A helical minibinder against the copper chaperone PCu(A)C

A methionine, set in a strand and followed by a phenylalanine and a proline, marked the middle of the binding site on the copper chaperone PCu(A)C from Actinomycetes. The target sequence, possibly a single domain of the protein, was: MAALVTTAATVAAPLADLVGALVPADDLGDTAEVGPGYVLVVSNVGAAPATATIANPRTVQGLAVDDGTLTVAAGDMGMFPLVRLFRGSAERAAITYDDATDLVVGVVRLEG

The starting design, a minibinder of 68 residues, was: SEEEEEEELEEDEDELRRNYRLMKKFVIQMIEEIDEEKAELILKAFQQFLKNFGKLFDQLDELRKRAQ

Structure prediction before any mutation:
């Protein structure tokens, strides 16, 4: 499991900041910072769709809250809001993939 | 307590709304500055973001109603 580095996306170079943030997804999953303006980016350079699951450790009145899911078609890019709801015990979100082989992923923090 | 849970859910919804506003601003600024092919990729990604935002928001709203 790898800790993804958060890249600040500025108005001066927003696409370069986004692309520059992407690294190969870890087969055992990744962790990411959460908070205002934090966004998970998944780019699928493979031939089949892949799904990232963002663990939600939250319970409300003893009931579990659904995990986040981001399904990205072959050749597409997907984005998911990394809000504090997904903060795990290490103060980070935990992200897993059904097939990490052809995924590149990153975290960007949008300017507020 | 139920009051504390409701308050936390309200804060979660507010953060999600803030994330949406920041993302919308980012996408609008980016598509004005990049070529059509890259703009299409970013707009597809934004559509997926909106789908996820909507699902999360509906879930939080439902849980908040149950906590009242």
């Amino acid at each position: 499991m790898a800790a993804l580095v958060t890249t600040a996306a500025t108005v001066a170079a927003p696409l370069a900041d986004l692309v520059g943030a992407l690294v190969p997804a870890d087969d055992l999953g990744d962790t990411a910072e959460v908070g205002p303006g934090y966004v998970l980016v998944v780019s699928n350079v493979g031939a089949a769709p892949a799904t990232a699951t963002i663990a939600n450790p939250r319970t409300v009145q003893g009931l579990a809250v659904d995990d986040g899911t981001l399904t990205v078609a072959a050749g597409d890019m997907g984005m998911f809001p990394l809000v504090r709801l997904f903060r795990g015990s290490a103060e980070r979100a935990a992200i897993t993939y059904d097939d990490a082989t052809d995924l590149v992923v990153g975290v960007v923090r949008l300017e507020g | 307590s139920e009051e504390e849970e409701e308050e936390e859910l309200e804060e979660d919804e507010d953060e999600l709304r803030r994330n949406y506003r920041l993302m919308k601003k980012f996408v609008i600024q980016m598509i004005e500055e990049i070529d059509e092919e890259k703009a299409e990729l970013i707009l597809k990604a934004f559509q997926q973001f909106l789908k996820n935002f909507g699902k999360l928001f509906d879930q939080l709203d439902e849980l908040r109603k149950r906590a009242q």

All structures and outcomes described here were computed, and none was confirmed by experiment.

The binder laid two helices across the target's M79, F80 and P81. To one side, it met the target's hydrophobic P14, L15 and L110. To the other, acidic residues of its first helix faced the target's R58 and R84, while the end of its second helix approached the target's V60. Each step made one replacement in the baseline, the best design up to that point.

1. N19P altered the middle of the binder's first helix, where the asparagine had donated a hydrogen bond to the backbone of the target's Y38 and rested against P81 and V83. The replacement was predicted to be severely damaging and was dropped. No reliable bound arrangement emerged. Proline cannot donate that hydrogen bond and also disrupts helices, so either defect could have been responsible.

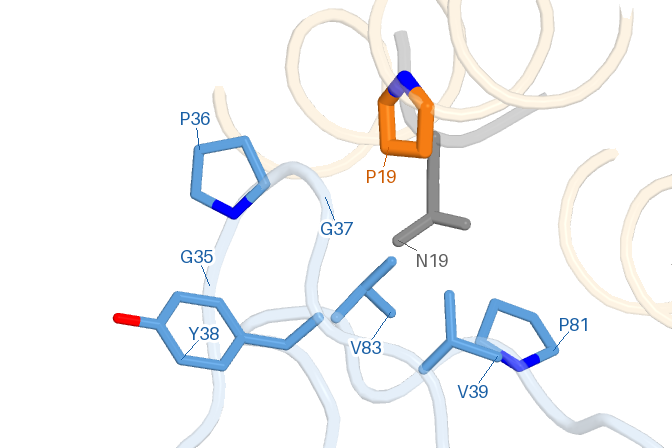
N19P near the target's Y38, P81 and V83, with the old side chain in gray, the new one in orange and target residues in blue. Dashes in these pictures mark polar contacts in a single prediction; only those that persist from model to model count as bonds in the text.

2. A67L enlarged a residue at the end of the second helix that had only grazed the target's Q61. The modelled interaction got stronger, and this design became the baseline. Leucine lay against the target's V60 and Q61, although the binder's Q59 lost a hydrogen bond to the backbone of the target's D66. The longer hydrophobic side chain probably covered a surface that alanine could not reach.

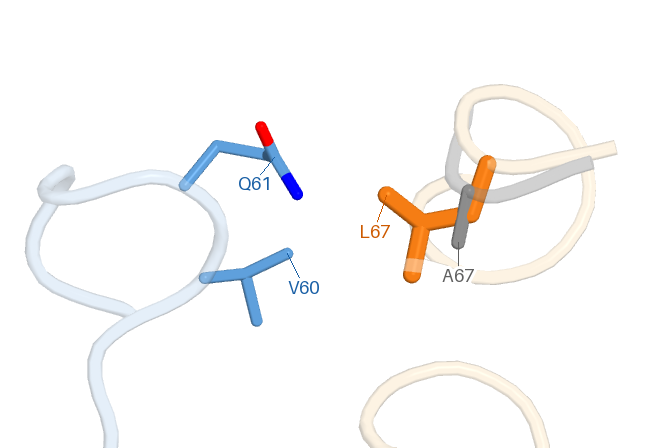
A67L beside the target's V60 and Q61.

3. E8Q removed a charge from the first helix, at a glutamate that made only faint contact with the target's R58 and R84. Predicted affinity was essentially unchanged, and the baseline stayed. Glutamine leaned on R58. The binder's E11 and D12 lost their salt bridges to R84, while its K44 gained one to the target's D76. The charge at position 8 appeared dispensable.

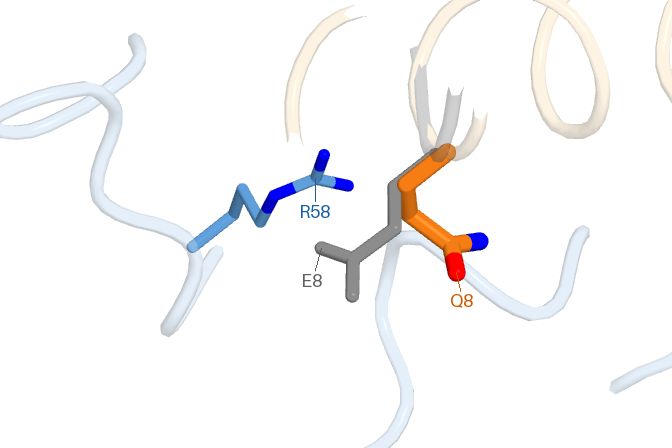
E8Q next to the target's R58.

4. N19R put a long, positive side chain in place of the asparagine, which touched the target's G37, P81 and V83 and bonded to the backbone of Y38. The predicted effect was strongly negative, so asparagine remained. The variant could not be placed on the target with any confidence. Arginine was plausibly too large for a niche so close to the target's backbone.

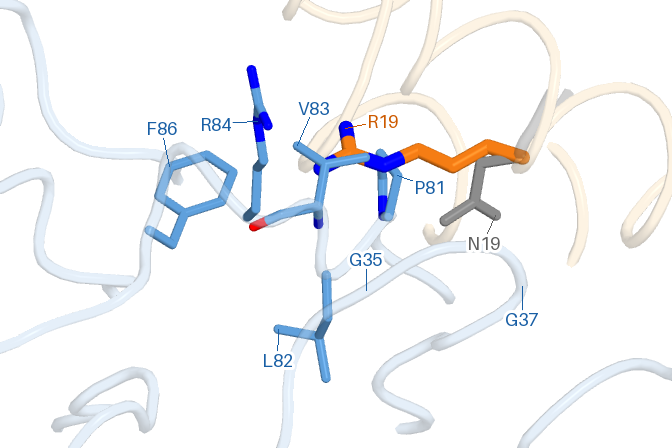
N19R laid onto the earlier design's pose, with the target's G37, P81, V83 and R84 among the residues drawn.

5. F49M exchanged an aromatic ring in the second helix, seated on the target's V39, M79, F80 and P81, for a flexible chain. This variant was predicted to bind much more weakly and was discarded. Methionine reached the same residues, but the surrounding contacts shifted, and the binder's N19 lost its hydrogen bond to the target's Y38. A broad, rigid ring presumably filled this central patch better and steadied its neighbours.

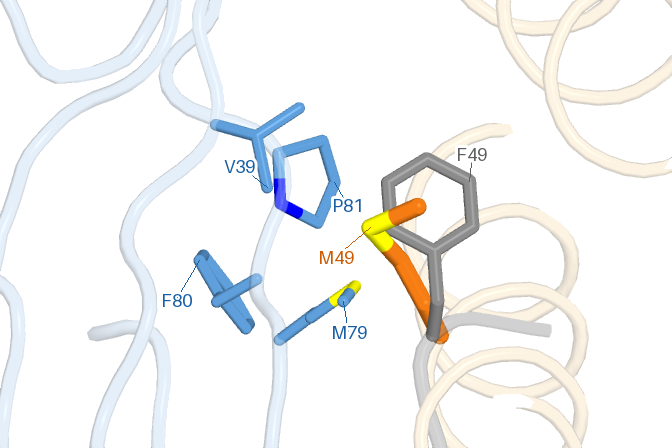
F49M against the target's V39, M79, F80 and P81.

6. D12E lengthened an acidic residue of the first helix that formed salt bridges with the target's R58 and R84 and touched L85. Predicted affinity was lower, and aspartate was retained. Glutamate preserved both bridges and added packing against R84 and a hydrogen bond to the backbone of L85. These contacts did not account for the decline, though the shorter side chain may have suited the spacing better.

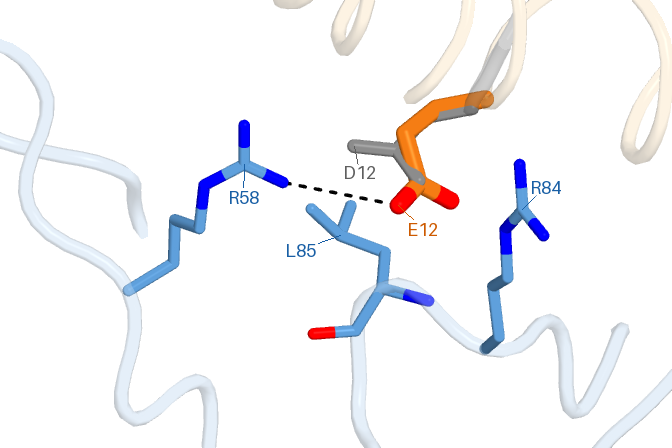
D12E with the target's R58, R84 and L85.

7. F26W widened a ring in the first helix that rested on the target's A9, P14 and L110. The replacement was predicted to be advantageous and joined A67L in the baseline. Tryptophan kept those partners and extended to the target's M79. Its larger ring system likely filled more of the hydrophobic hollow between the target's helix and strands.

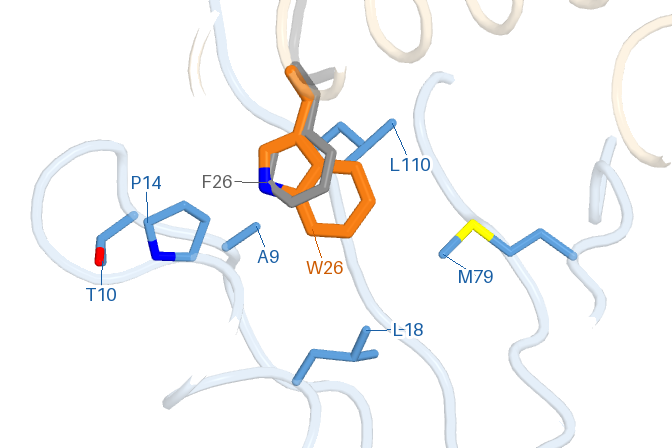
F26W among the target's A9, P14, L18, M79 and L110.

8. N52F introduced an aromatic ring into the second helix, where asparagine had lain against the target's F80. The modelled interaction got far weaker, and the change was rejected. Phenylalanine touched the target's G68, F80, P81 and F86, but the binder's L56 lost contact with F80 and met L85 instead. The ring may have crowded an already well-packed area and displaced its neighbour.

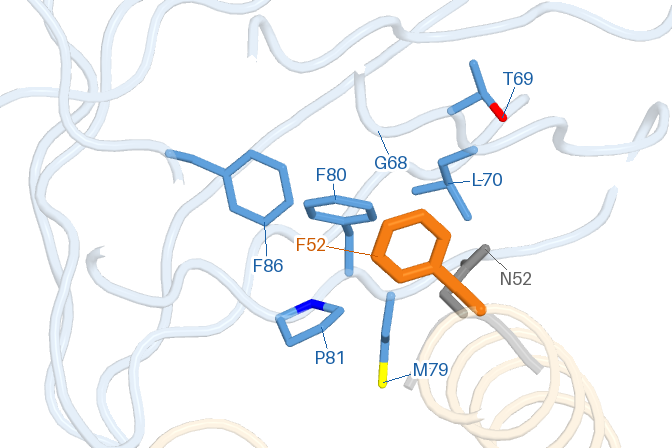
N52F near the target's G68, F80, P81 and F86.

9. F49M was tried again, now in a baseline carrying F26W/A67L, where the phenylalanine still covered the target's V39, M79, F80 and P81. The predicted effect was once more strongly negative, and phenylalanine stayed. This time methionine missed V39, and the binder's L16 and M23 lost the target's P81 and M79, respectively. The result in both backgrounds suggested that hydrophobicity alone could not substitute for the ring's shape.

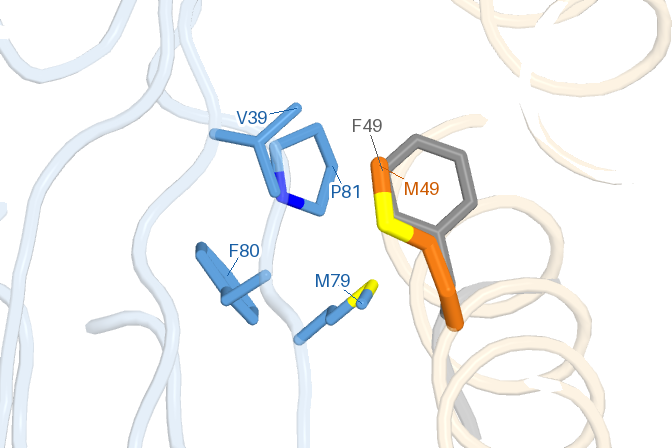
F49M beside the target's V39 and M79 to P81.

10. N19Q kept the amide that bonded to the backbone of the target's Y38, beside P81 and V83, but added a methylene group. The variant was predicted to bind more weakly and was set aside. Glutamine bonded to the backbones of both G37 and Y38, while the binder's E15 lost its hold on the target's G35 and P36. Together with proline and arginine, this pointed to a close-fitting niche that favored a short hydrogen-bond donor.

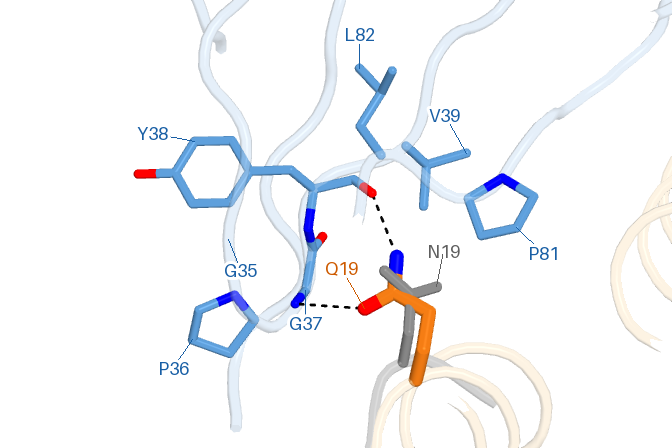
N19Q along the target's G35 to V39 and near P81.

11. L41K placed a positive charge early in the second helix, where leucine had rested on the target's D76 and M77. The modelled interaction weakened, leaving the baseline as it was. Lysine merely brushed the target's G75 and M77 and formed no salt bridge with D76. Hydrophobic packing seemed to have been given up with nothing in return.

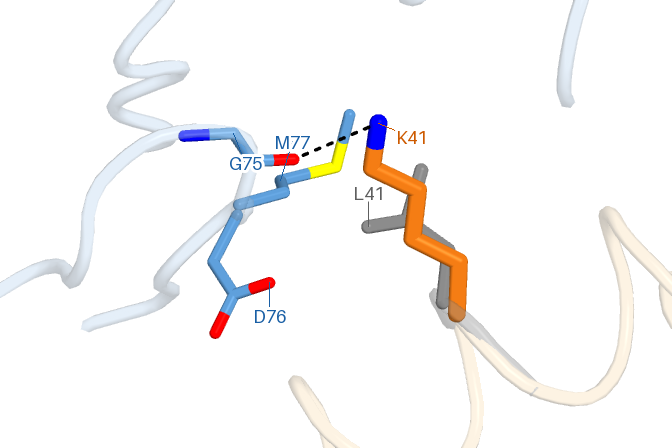
L41K near the target's G75, D76 and M77.

12. E5R reversed a charge near the binder's amino terminus, where glutamate had bonded to the backbone of the target's Q61. Predicted affinity was much lower, and glutamate was kept. Arginine bonded to the backbone of T59 instead, and the binder's L9 lost the target's V60, while the distant W26 lost P14. Repulsion from the target's nearby R58 may have shifted the whole helix.

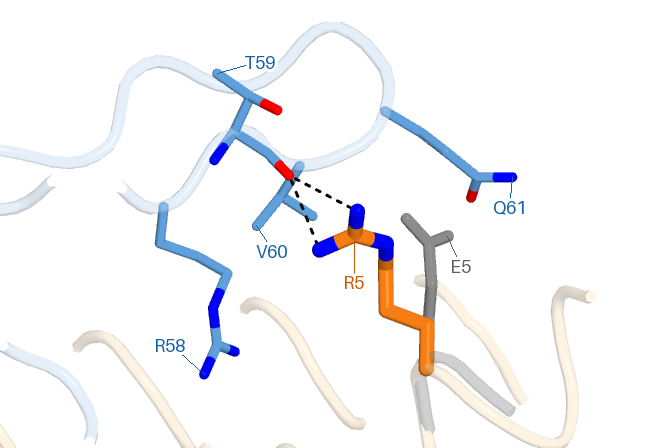
E5R beside the target's R58, T59, V60 and Q61.

13. L22W added bulk to a first-helix position whose leucine touched the target's L110. This was predicted to be damaging and was not carried forward. Tryptophan reached the target's G37, L110 and E111, but the binder's W26, M30 and L41 lost the target's P14, L15 and D76, respectively. The rigid ring may have levered the binder away from the neighbouring surface.

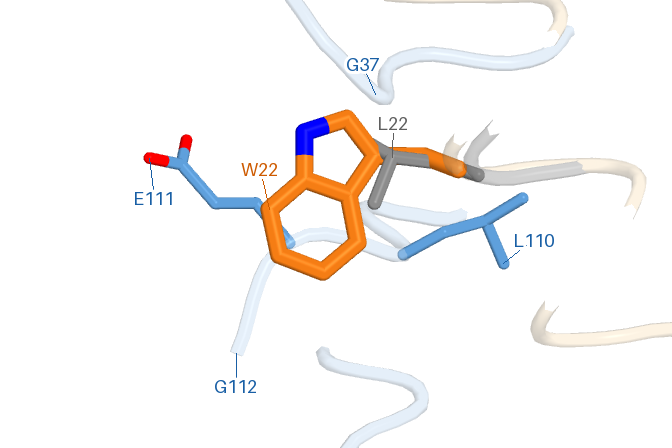
L22W with the target's G37, L110, E111 and G112.

14. I42N made a second-helix residue polar, replacing an isoleucine that only lightly touched the target's L15, M77 and M79. The design was predicted to bind far more weakly, so isoleucine remained. Asparagine had no lasting contact with the target. The binder's I34 and K38 both lost L15, and its W26 lost the target's P14. Isoleucine probably supported the packing of the binder's helices, which in turn positioned these residues.

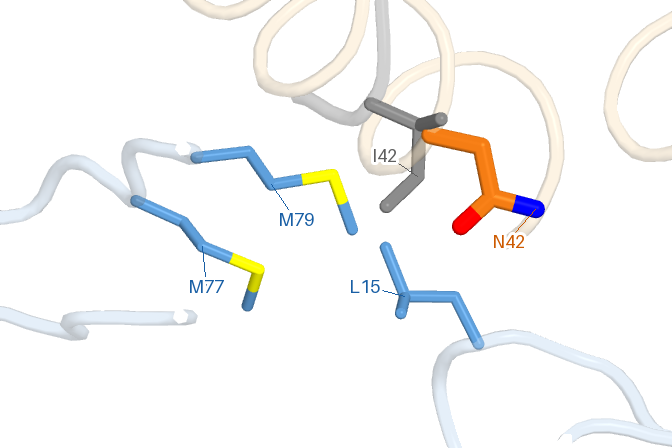
I42N near the target's L15, M77 and M79.

15. L22R substituted a long, charged side chain for the leucine resting on the target's L110. The predicted effect was positive, and the variant became the baseline. Arginine stretched along the target's P36, G37, L110, E111 and G112 and donated a hydrogen bond to the backbone of L110. The binder's N19 also gained a main-chain hydrogen bond with the target's P36. Unlike tryptophan, this flexible donor could apparently follow the polar rim without disturbing the hydrophobic contacts next to it.

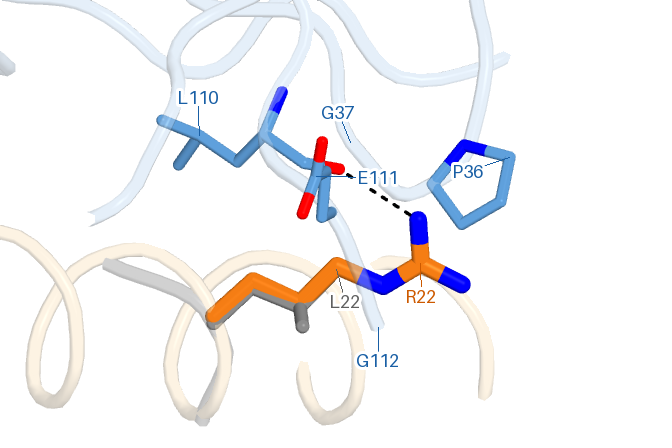
L22R among the target's P36, G37, L110, E111 and G112.

16. E8Q was repeated in the baseline carrying L22R/F26W/A67L, where the glutamate's backbone accepted a hydrogen bond from the target's R84. The replacement was predicted to be tolerated, without clear gain, and was not adopted. Glutamine again leaned on the target's R58. The binder's E11 and D12 lost their salt bridges to R84, but its E15 gained one, suggesting that these acidic residues could partly cover for one another.

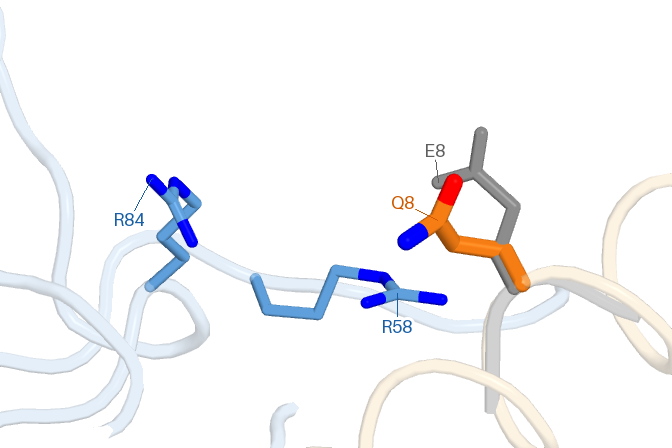
E8Q with the target's R58 and R84.

17. K25R exchanged one positive residue for another in the first helix, where lysine scarcely reached the target's terminal G112. The modelled interaction was about as strong as before, and lysine stayed. Arginine formed a hydrogen bond to the backbone of G112, but a bond to an exposed and probably mobile chain end may have been worth little.

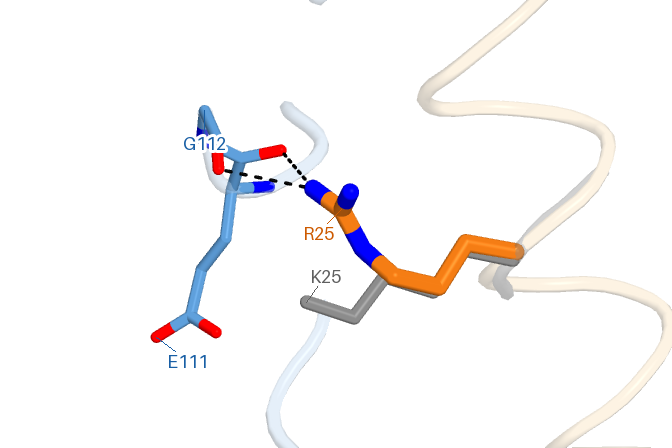
K25R beside the target's E111 and G112.

The best design overall carried L22R/F26W/A67L. It was predicted to bind far more tightly than the starting design, and its interface was modelled with confidence. Its sequence was: SEEEEEEELEEDEDELRRNYRRMKKWVIQMIEEIDEEKAELILKAFQQFLKNFGKLFDQLDELRKRLQ

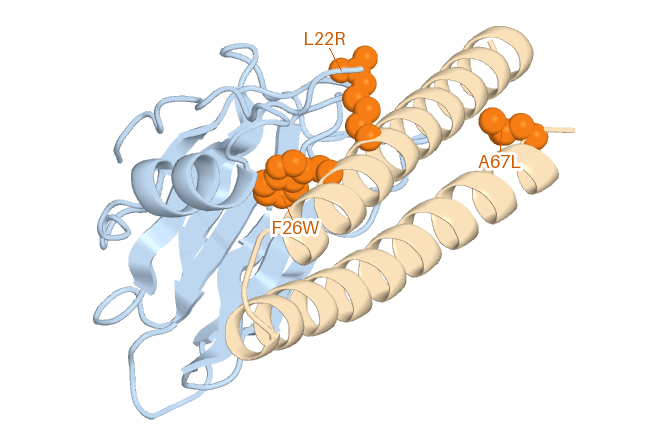
The final complex, with the target in pale blue, the binder in pale orange and the side chains that differ from the start as orange spheres.

The predictions favored a binder with a well-fitted hydrophobic centre. They called for phenylalanine at binder position 49, over the target's V39, M79, F80 and P81, and tryptophan at 26, which in the final model touched the target's A9, P14, L18, M79, V108 and L110. Around this centre, they preferred leucine at 41 against the target's M77, isoleucine in a supporting role at 42, and leucine at 67 to cover the target's V60.

The polar contacts depended on reach as well as chemistry. The models favored asparagine at binder position 19 for the backbone of the target's Y38, arginine at 22 for the backbone of L110, aspartate at 12 for R58 and R84, and glutamate at 5 near Q61. Positions 8 and 25 accepted conservative replacements. The changes predicted to weaken binding, and so best avoided, were proline or longer side chains at 19, a longer acid at 12, bulky rings at 22 or 52, methionine at 49, polar residues at 41 or 42, and a positive charge at 5.